The binder, an antibody Fv, covered a mostly helical patch on an ATP-binding protein from Corynebacterium durum, where acidic side chains lay among small and nonpolar ones. The structures and effects described here all came from computational prediction, and no binding was measured.

Target sequence: MIGENPIIVVDLKEKSMDIRIGFVDSGRELAITGVERVSGVSVSQQSEAVALIDGAMENDAAVVEFTDNKGRRYLVRSKQIAFVEVDNDTPRTVGFAG

Starting Fv: VH: EVQLVESGGGLVQPGGSLRLSCAASEFPIKFRRLSWVRQAPGKGLEWVSVIEFLDDTDYADSVKGRFTISRDNSKNTLYLQMNSLRAEDTGVYYCARNKGRRFGYWGQGTLVTVSS VL: DIQMTQSPSSLSASVGDRVTITCQASQDIGDYLNWYQQKPGKAPKLLIFDATRLQTGVPSRFSASGSGTDFTFTISSLQPEDIATYYCHQGYSLPTTFGQGTRLEIK

In silico complex, binder last:
Amino acid sequence: MIGENPIIVVDLKEKSMDIRIGFVDSGRELAITGVERVSGVSVSQQSEAVALIDGAMENDAAVVEFTDNKGRRYLVRSKQIAFVEVDNDTPRTVGFAG
Amino acid sequence: EVQLVESGGGLVQPGGSLRLSCAASEFPIKFRRLSWVRQAPGKGLEWVSVIEFLDDTDYADSVKGRFTISRDNSKNTLYLQMNSLRAEDTGVYYCARNKGRRFGYWGQGTLVTVSS
Amino acid sequence: DIQMTQSPSSLSASVGDRVTITCQASQDIGDYLNWYQQKPGKAPKLLIFDATRLQTGVPSRFSASGSGTDFTFTISSLQPEDIATYYCHQGYSLPTTFGQGTRLEIK
Repeated sequence: MIGENPIIVVDLKEKSMDIRIGFVDSGRELAITGVERVSGVSVSQQSEAVALIDGAMENDAAVVEFTDNKGRRYLVRSKQIAFVEVDNDTPRTVGFAG
Repeated sequence: EVQLVESGGGLVQPGGSLRLSCAASEFPIKFRRLSWVRQAPGKGLEWVSVIEFLDDTDYADSVKGRFTISRDNSKNTLYLQMNSLRAEDTGVYYCARNKGRRFGYWGQGTLVTVSS
Repeated sequence: DIQMTQSPSSLSASVGDRVTITCQASQDIGDYLNWYQQKPGKAPKLLIFDATRLQTGVPSRFSASGSGTDFTFTISSLQPEDIATYYCHQGYSLPTTFGQGTRLEIK
């Protein structure tokens, strides 16, 4: 029996990026799952997304655009953003009772 | 602390070339709006060039076609390639990190002298 | 291009004096007007942005007002360390431009 070649599995979690946005003067939040692009730039790492969003807000970009893995585009006015949370881990359902 | 350190200035003859460097520390330059601003001896401030946070570039008319702004993110360094230098390019060149529509952080400058 | 004209070009005042510098833009720039201080041999330092907002760490004796085309910068009580050249700067459009500067000296 020939030795099994290791199967290299690309973890889709490493390319799945969830972003939560809080707004100025509001308790509203926007949650976007599976973000692939920010303002037209492909982002695969948390640090890239964070740096890009921070740069856009520092430089008074009018809009920050998020594109998810289904092709939906979310246009958010940068001046209305109070905070952004970037989560590179997909929540597991290990704790559900189901 | 945020620091910007310019280097590469010196004496050069008209028509010559020079590359300025601006080493950044305490922040990554990727996705930052960064500018060059110059000051002729005894004169005021003149904006020279900007690289936008998504790498679009723009230039003062007086330097368009002769100067090129660029950055190397792996070295955390901004550059200004200056070609076809003229006497009126003489001055102190400052590297600046923009905060939107203002210059929030400045380096200490590097002197460029263009003289026969 | 938007021209920025400062007045006066130079000014001499005593410690404790109120100092006023004006800046006029050649067109309406809203509140996209900044003020910088440059001490001899040093880089400029941002003092005021968006016409009226004081940069963090800048003493409260510095203030500014205006919008549109006419802007004013004030030092309420001049201190010896305020000897510098002051520049206004429009951030409304590229090419972003500076006034010619006001050299402030102490008598």

Residues are numbered sequentially along each chain. In the starting model, the heavy chain supplied the contacts. In CDR-H1, K30 formed a salt bridge with target E48, F31 lay against target A51 and L52, R32 paired with target D54 and E58, and R33 rested on target N59. In CDR-H2, F53 covered target L52, G55, A56 and A61. From CDR-H3, R97 formed a salt bridge with target E58, and the backbone of G100 hydrogen-bonded to the backbone of that same glutamate.

Each variant was made from, and compared with, the best design up to that point, called the parent sequence.

## Heavy E52G/light G30S

The paired substitutions heavy E52G/light G30S were predicted to destabilize the complex with the target. Neither heavy E52 in CDR-H2 nor light G30 in CDR-L1 had made a steady contact, and the variant could not be placed on the target with confidence, so the contacts offer no explanation. A glycine next to heavy F53 may have loosened its loop, but the effects of the two substitutions could not be separated. Neither was kept.

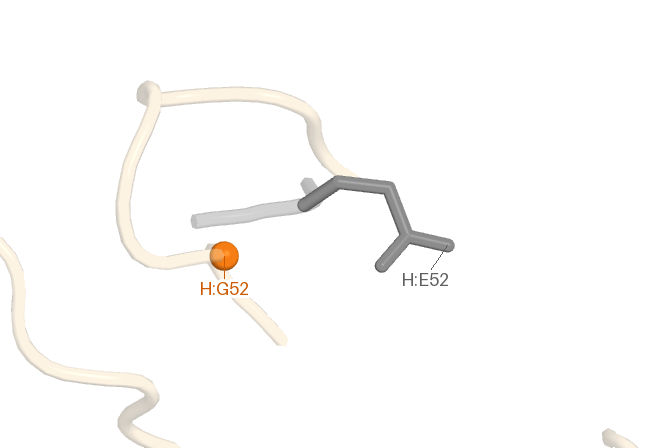
The site of heavy E52G, with no target residue near enough to appear; in the close-ups, the old side chain is gray, the new one orange and target residues blue. These views use one predicted model apiece and draw its polar contacts as dashes; the text goes by what most predictions agree on, which may be fewer bonds.

## Heavy R97K

The charge-conserving substitution heavy R97K was predicted to weaken binding. Heavy R97, at the base of CDR-H3, had formed a salt bridge with target E58, whereas the lysine variant gave no reliable pose. Arginine reaches slightly farther than lysine, and its flat guanidinium group can engage both oxygens of a carboxylate. This suggests that geometry mattered here as well as charge. The arginine stayed.

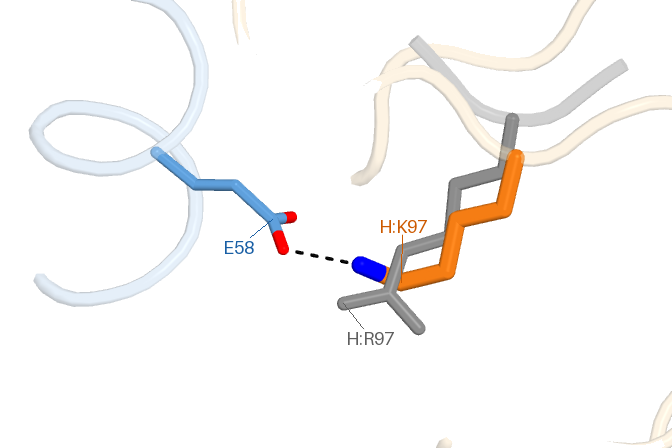
Heavy R97K shown with target E58.

## Heavy R33T

There was reason to expect that heavy R33T would make binding much stronger. The arginine in CDR-H1 had merely leaned on target N59, while the threonine hydrogen-bonded to it. Elsewhere, heavy F31 picked up target V41, and the backbone of heavy G100 gained a hydrogen bond to target N59. A short side chain with a hydroxyl probably suited the asparagine's amide and let the neighboring loops settle against the target. This variant became the parent sequence.

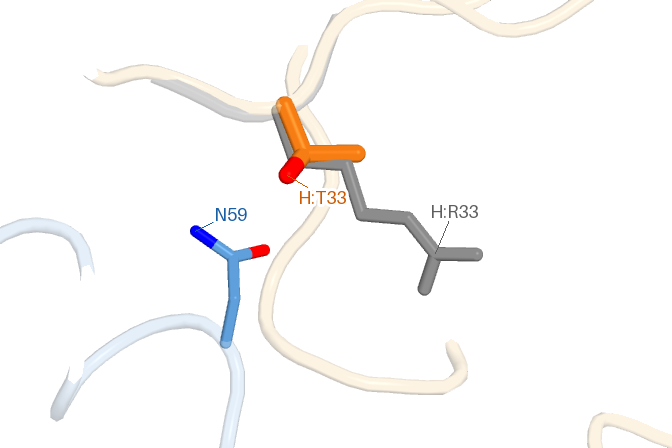
Heavy R33T next to target N59.

## Heavy F31Y

In our computational screen, heavy F31Y was predicted to strengthen binding. The phenylalanine in CDR-H1 had touched target V41, A51 and L52. Tyrosine gave up V41, kept A51 and L52, and both lay against target E48 and hydrogen-bonded to it. Heavy R32 and T33 also gained packing against target E58 and N59, respectively, although heavy G100 lost its hydrogen bond to N59.

Tyrosine seems well matched to a spot where nonpolar surface borders an acid, since its ring can cover the former while its hydroxyl donates to the latter. The substitution was carried forward alongside heavy R33T.

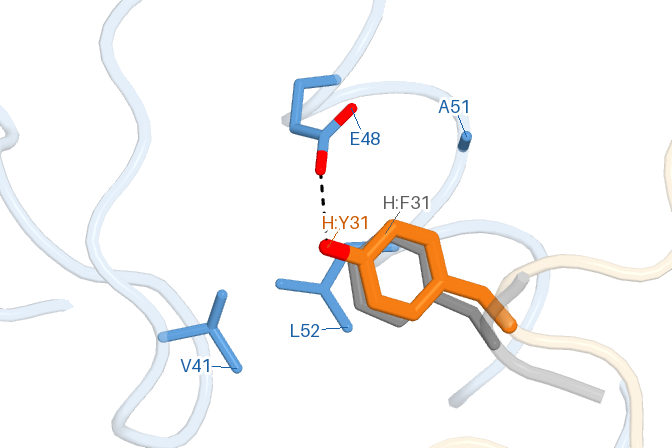
Heavy F31Y among target V41, E48, A51 and L52.

## Heavy L54R

The predicted outcome of heavy L54R was a strongly destabilized complex. The leucine in CDR-H2 had only grazed target S39, V41 and L52. Arginine replaced those light contacts with a hydrogen bond to the backbone of target S39, and heavy R32 stopped packing against target E58. Although the site as a whole was acidic, this corner was uncharged, and the new hydrogen bond may not have repaid the cost of bringing a charge into it. Leucine was retained.

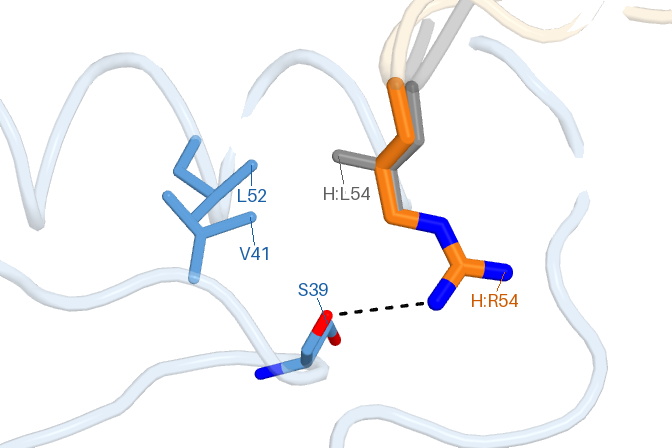
Heavy L54R with target S39, V41 and L52.

## Heavy K99I

The CDR-H3 substitution heavy K99I weakened modelled binding. The lysine had made only glancing contact with target E58 and D60. Isoleucine settled against E58, but heavy T33 lost its packing on target N59. Even without a steady salt bridge, a positive charge near these acids may have been worth more than a hydrocarbon pressed against one of them. The parent sequence was unchanged.

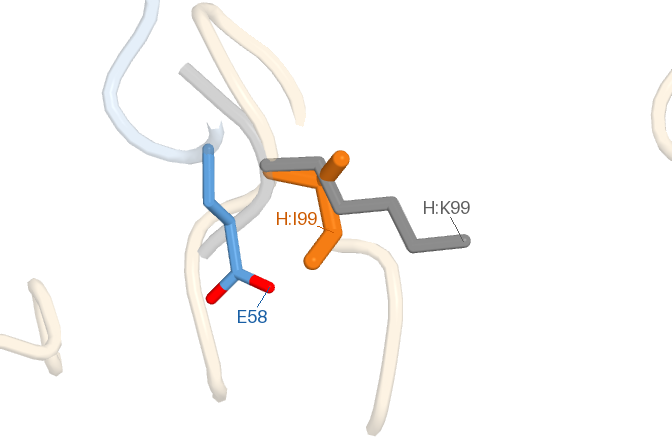
Heavy K99I beside target E58.

## Heavy R102H

Heavy R102H was expected to make binding much weaker. The arginine in CDR-H3 had just brushed target D60, and the histidine made no lasting contact. Neighboring heavy R101 formed a salt bridge with D60 in the variant, while heavy T33 no longer packed against target N59. Histidine is shorter and mostly neutral, so the loop may have lost useful charge or shifted, but the contacts do not fully explain the size of the effect. The substitution was dropped.

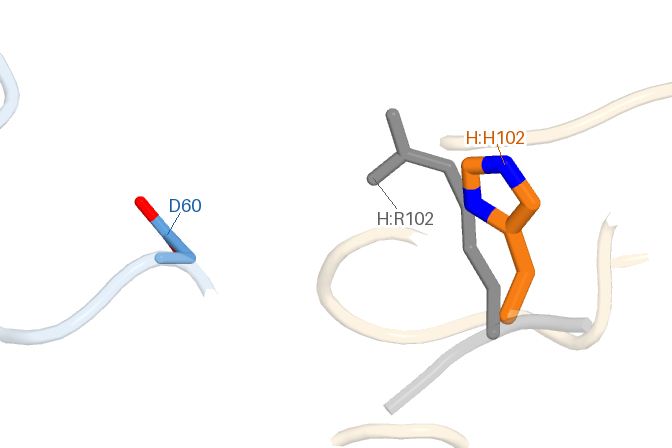
Heavy R102H and target D60.

## Heavy K30V

The calculations predicted that heavy K30V would weaken binding. The lysine in CDR-H1 had formed a salt bridge with target E48, and the short, uncharged valine found no steady partner. Heavy Y31 also lost both its hydrogen bond and its packing with E48, and heavy R32 lost its packing against target E58. The lysine may therefore have helped hold the glutamate where the tyrosine could reach it. Lysine remained in the parent sequence.

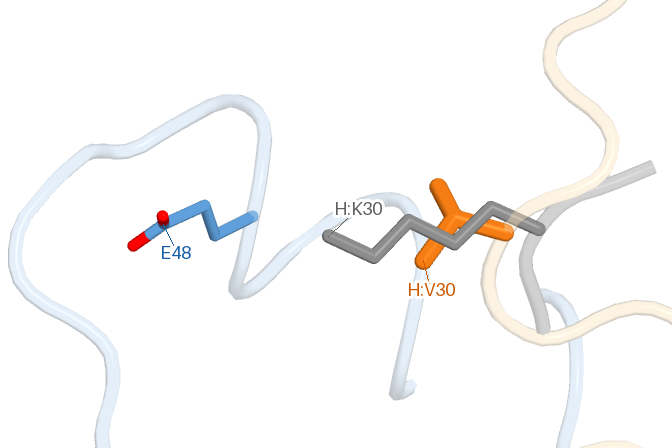
Heavy K30V shown with target E48.

## Heavy F53I

For heavy F53I, the computed outcome was a far less stable complex. In the parent sequence, this CDR-H2 phenylalanine spread across target L52, G55, A56, N59 and A61, whereas isoleucine reached only G55 and A56. Heavy R32 also lost its packing against target E58.

CDR-H3 gained contacts, with heavy K99 against target E58, the heavy G100 backbone bonded to target N59, and heavy R102 paired with target D60, but these did not compensate. Glycine and alanine leave a shallow surface on a helix, which a broad ring probably covers better than a branched side chain. The variant was set aside.

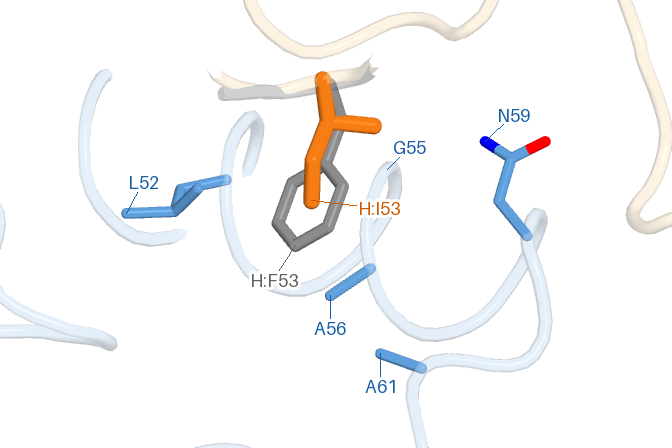
Heavy F53I with target L52, G55, A56, N59 and A61.

## Heavy T33N

The polar-for-polar substitution heavy T33N was predicted to weaken binding greatly. Threonine had both packed against target N59 and hydrogen-bonded to it, while asparagine kept only the packing. Heavy F53 lost contact with target G55 and N59, and heavy R32 lost its packing against target E58. Like the original arginine, asparagine can form hydrogen bonds but made none to N59, which suggests that this CDR-H1 position depended on the short reach and placement of threonine's hydroxyl. Threonine was kept.

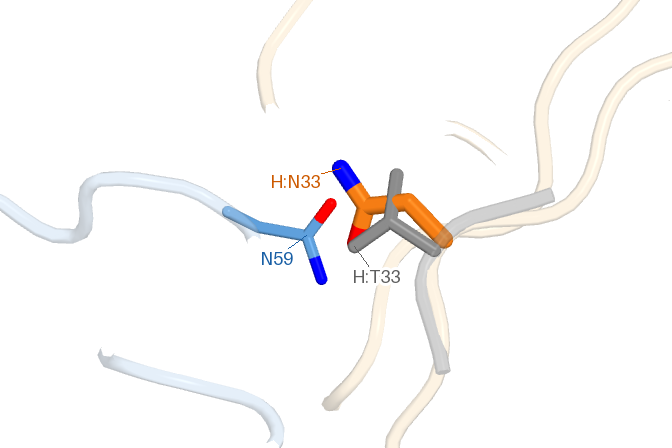
Heavy T33N next to target N59.

## Heavy F53Y/R101K

There was reason to expect stronger binding from heavy F53Y/R101K. In CDR-H2, the tyrosine preserved the phenylalanine's contacts with target G55, A56, N59 and A61, lost target L52, and showed no new hydrogen bond. In CDR-H3, neither arginine nor lysine at heavy position 101 touched the target steadily.

The result was consistent with a preference for an aromatic ring at heavy position 53, but the contacts do not explain the gain, and neither substitution was tested alone. Both entered the parent sequence.

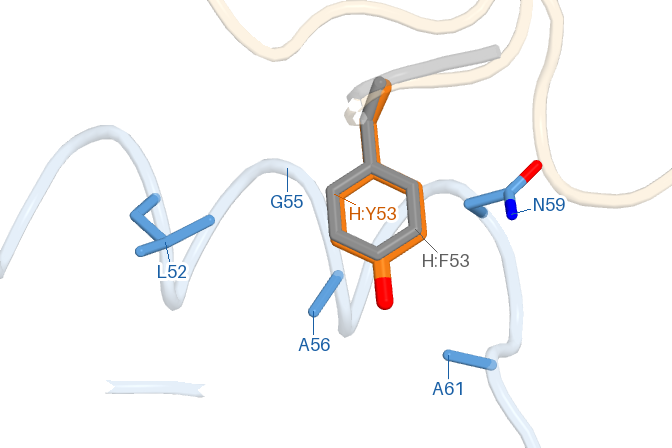
Heavy F53Y with target L52, G55, A56, N59 and A61.

## Heavy G100F

In the screen, heavy G100F was predicted to weaken binding substantially. The glycine in CDR-H3 had made a backbone-to-backbone hydrogen bond with target E58. Phenylalanine preserved it and added contact with target D60, but heavy T33 lost its packing on target N59. Where main chains approach this closely, a bulky ring may crowd the interface, and an aspartate is a poor partner for it. The variant was not taken further.

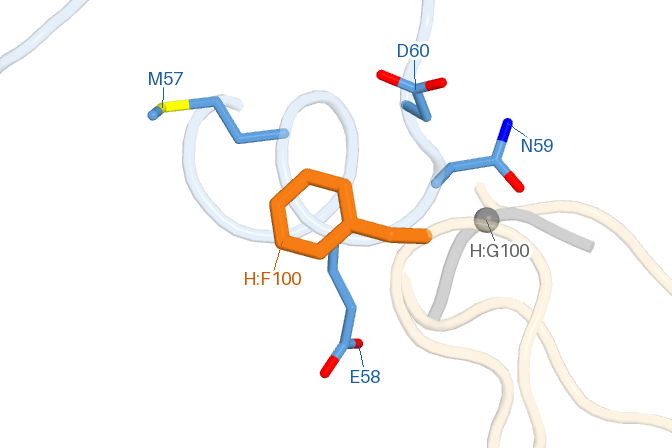
Heavy G100F beside target M57, E58, N59 and D60.

## Heavy G100E

The modelled outcome of heavy G100E was a less stable complex. Glutamate also kept the glycine's backbone hydrogen bond with target E58 and lay against target D60, and no contacts were lost elsewhere. Repulsion from those acids may have contributed. However, the penalty was smaller than with uncharged phenylalanine, so charge alone could not account for this position, and simply having a side chain may have been costly. The parent sequence kept its glycine.

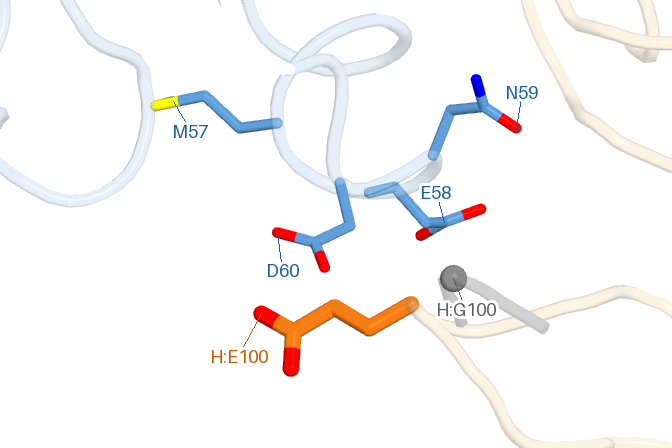
Heavy G100E beside target M57, E58, N59 and D60.

## Heavy G100P

The backbone-constraining substitution heavy G100P was predicted to weaken binding sharply. Proline rested against target E58 and D60, but the glycine's backbone hydrogen bond to E58 disappeared, as did the packing of heavy T33 on target N59. Proline has no amide hydrogen to donate and restricts the shape of a loop. Taken with the phenylalanine and glutamate results, this suggested that CDR-H3 relied on glycine's small size or flexibility to approach the target. The substitution was not adopted.

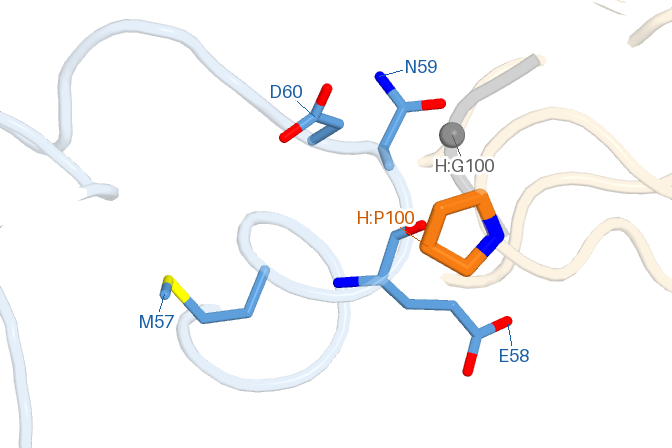
Heavy G100P beside target M57, E58, N59 and D60.

## Heavy Y31M

Heavy Y31M was expected to make binding far weaker. The tyrosine in CDR-H1 had covered target E48, A51 and L52 and hydrogen-bonded to E48. With methionine, the position of the Fv on the target was too uncertain to assign contacts. Methionine has neither the rigid ring shared by phenylalanine and tyrosine nor the latter's hydroxyl, so hydrophobicity alone was probably insufficient. Tyrosine stayed.

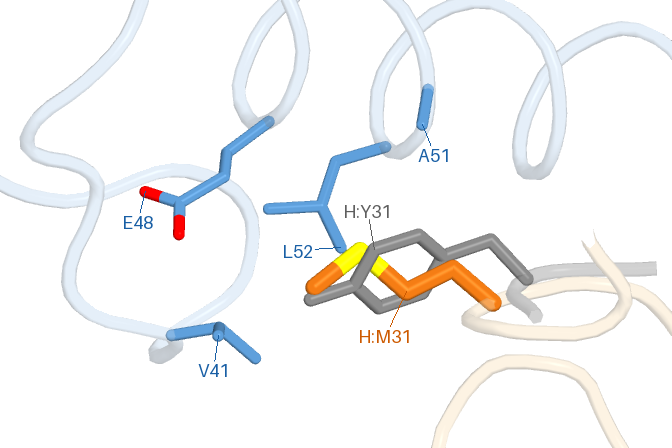
Heavy Y31M with target V41, E48, A51 and L52.

## The resulting design

The best design carried heavy F31Y/R33T/F53Y/R101K and an unchanged light chain. It was predicted to bind much more strongly than the starting Fv, and its interface was modelled with confidence.

Final Fv: VH: EVQLVESGGGLVQPGGSLRLSCAASEFPIKYRTLSWVRQAPGKGLEWVSVIEYLDDTDYADSVKGRFTISRDNSKNTLYLQMNSLRAEDTGVYYCARNKGKRFGYWGQGTLVTVSS VL: DIQMTQSPSSLSASVGDRVTITCQASQDIGDYLNWYQQKPGKAPKLLIFDATRLQTGVPSRFSASGSGTDFTFTISSLQPEDIATYYCHQGYSLPTTFGQGTRLEIK

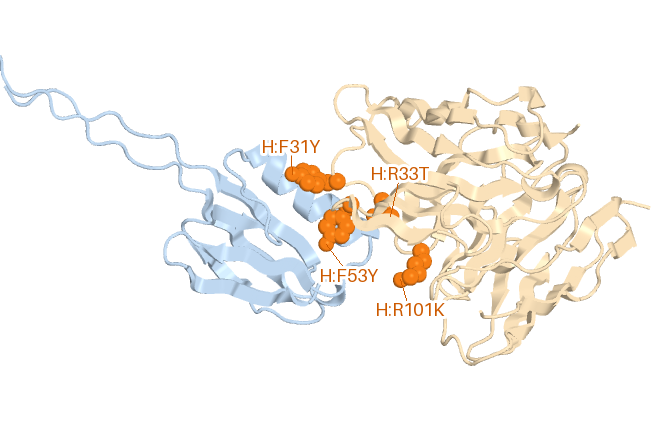
The whole final complex, with the target pale blue, the binder pale orange and the side chains that differ from the start as orange spheres.

## What the predictions favored

The modelled interface rested on heavy positions 30 to 33, 53, 97 and 100. The predictions favored positive side chains facing the target's acids: heavy K30 at target E48, heavy R97 at target E58, where lysine was no substitute, and heavy R32 at target D54 and E58, though R32 was never varied. They favored aromatic rings on the helix face, with tyrosine at heavy position 31 to bridge target A51 and L52 to E48, and tyrosine or phenylalanine at heavy position 53 over target G55 and A56. Threonine at heavy position 33 best matched target N59, and glycine at heavy position 100 best suited the backbone contact with target E58.

The predictions disfavored replacing either ring with an aliphatic side chain, putting a larger residue at heavy position 33 or 100, and placing arginine at heavy position 54, beside an uncharged part of the target. They also argued against removing the positive charges of heavy K99 and R102, even though these residues made only faint contact with the target's acidic edge.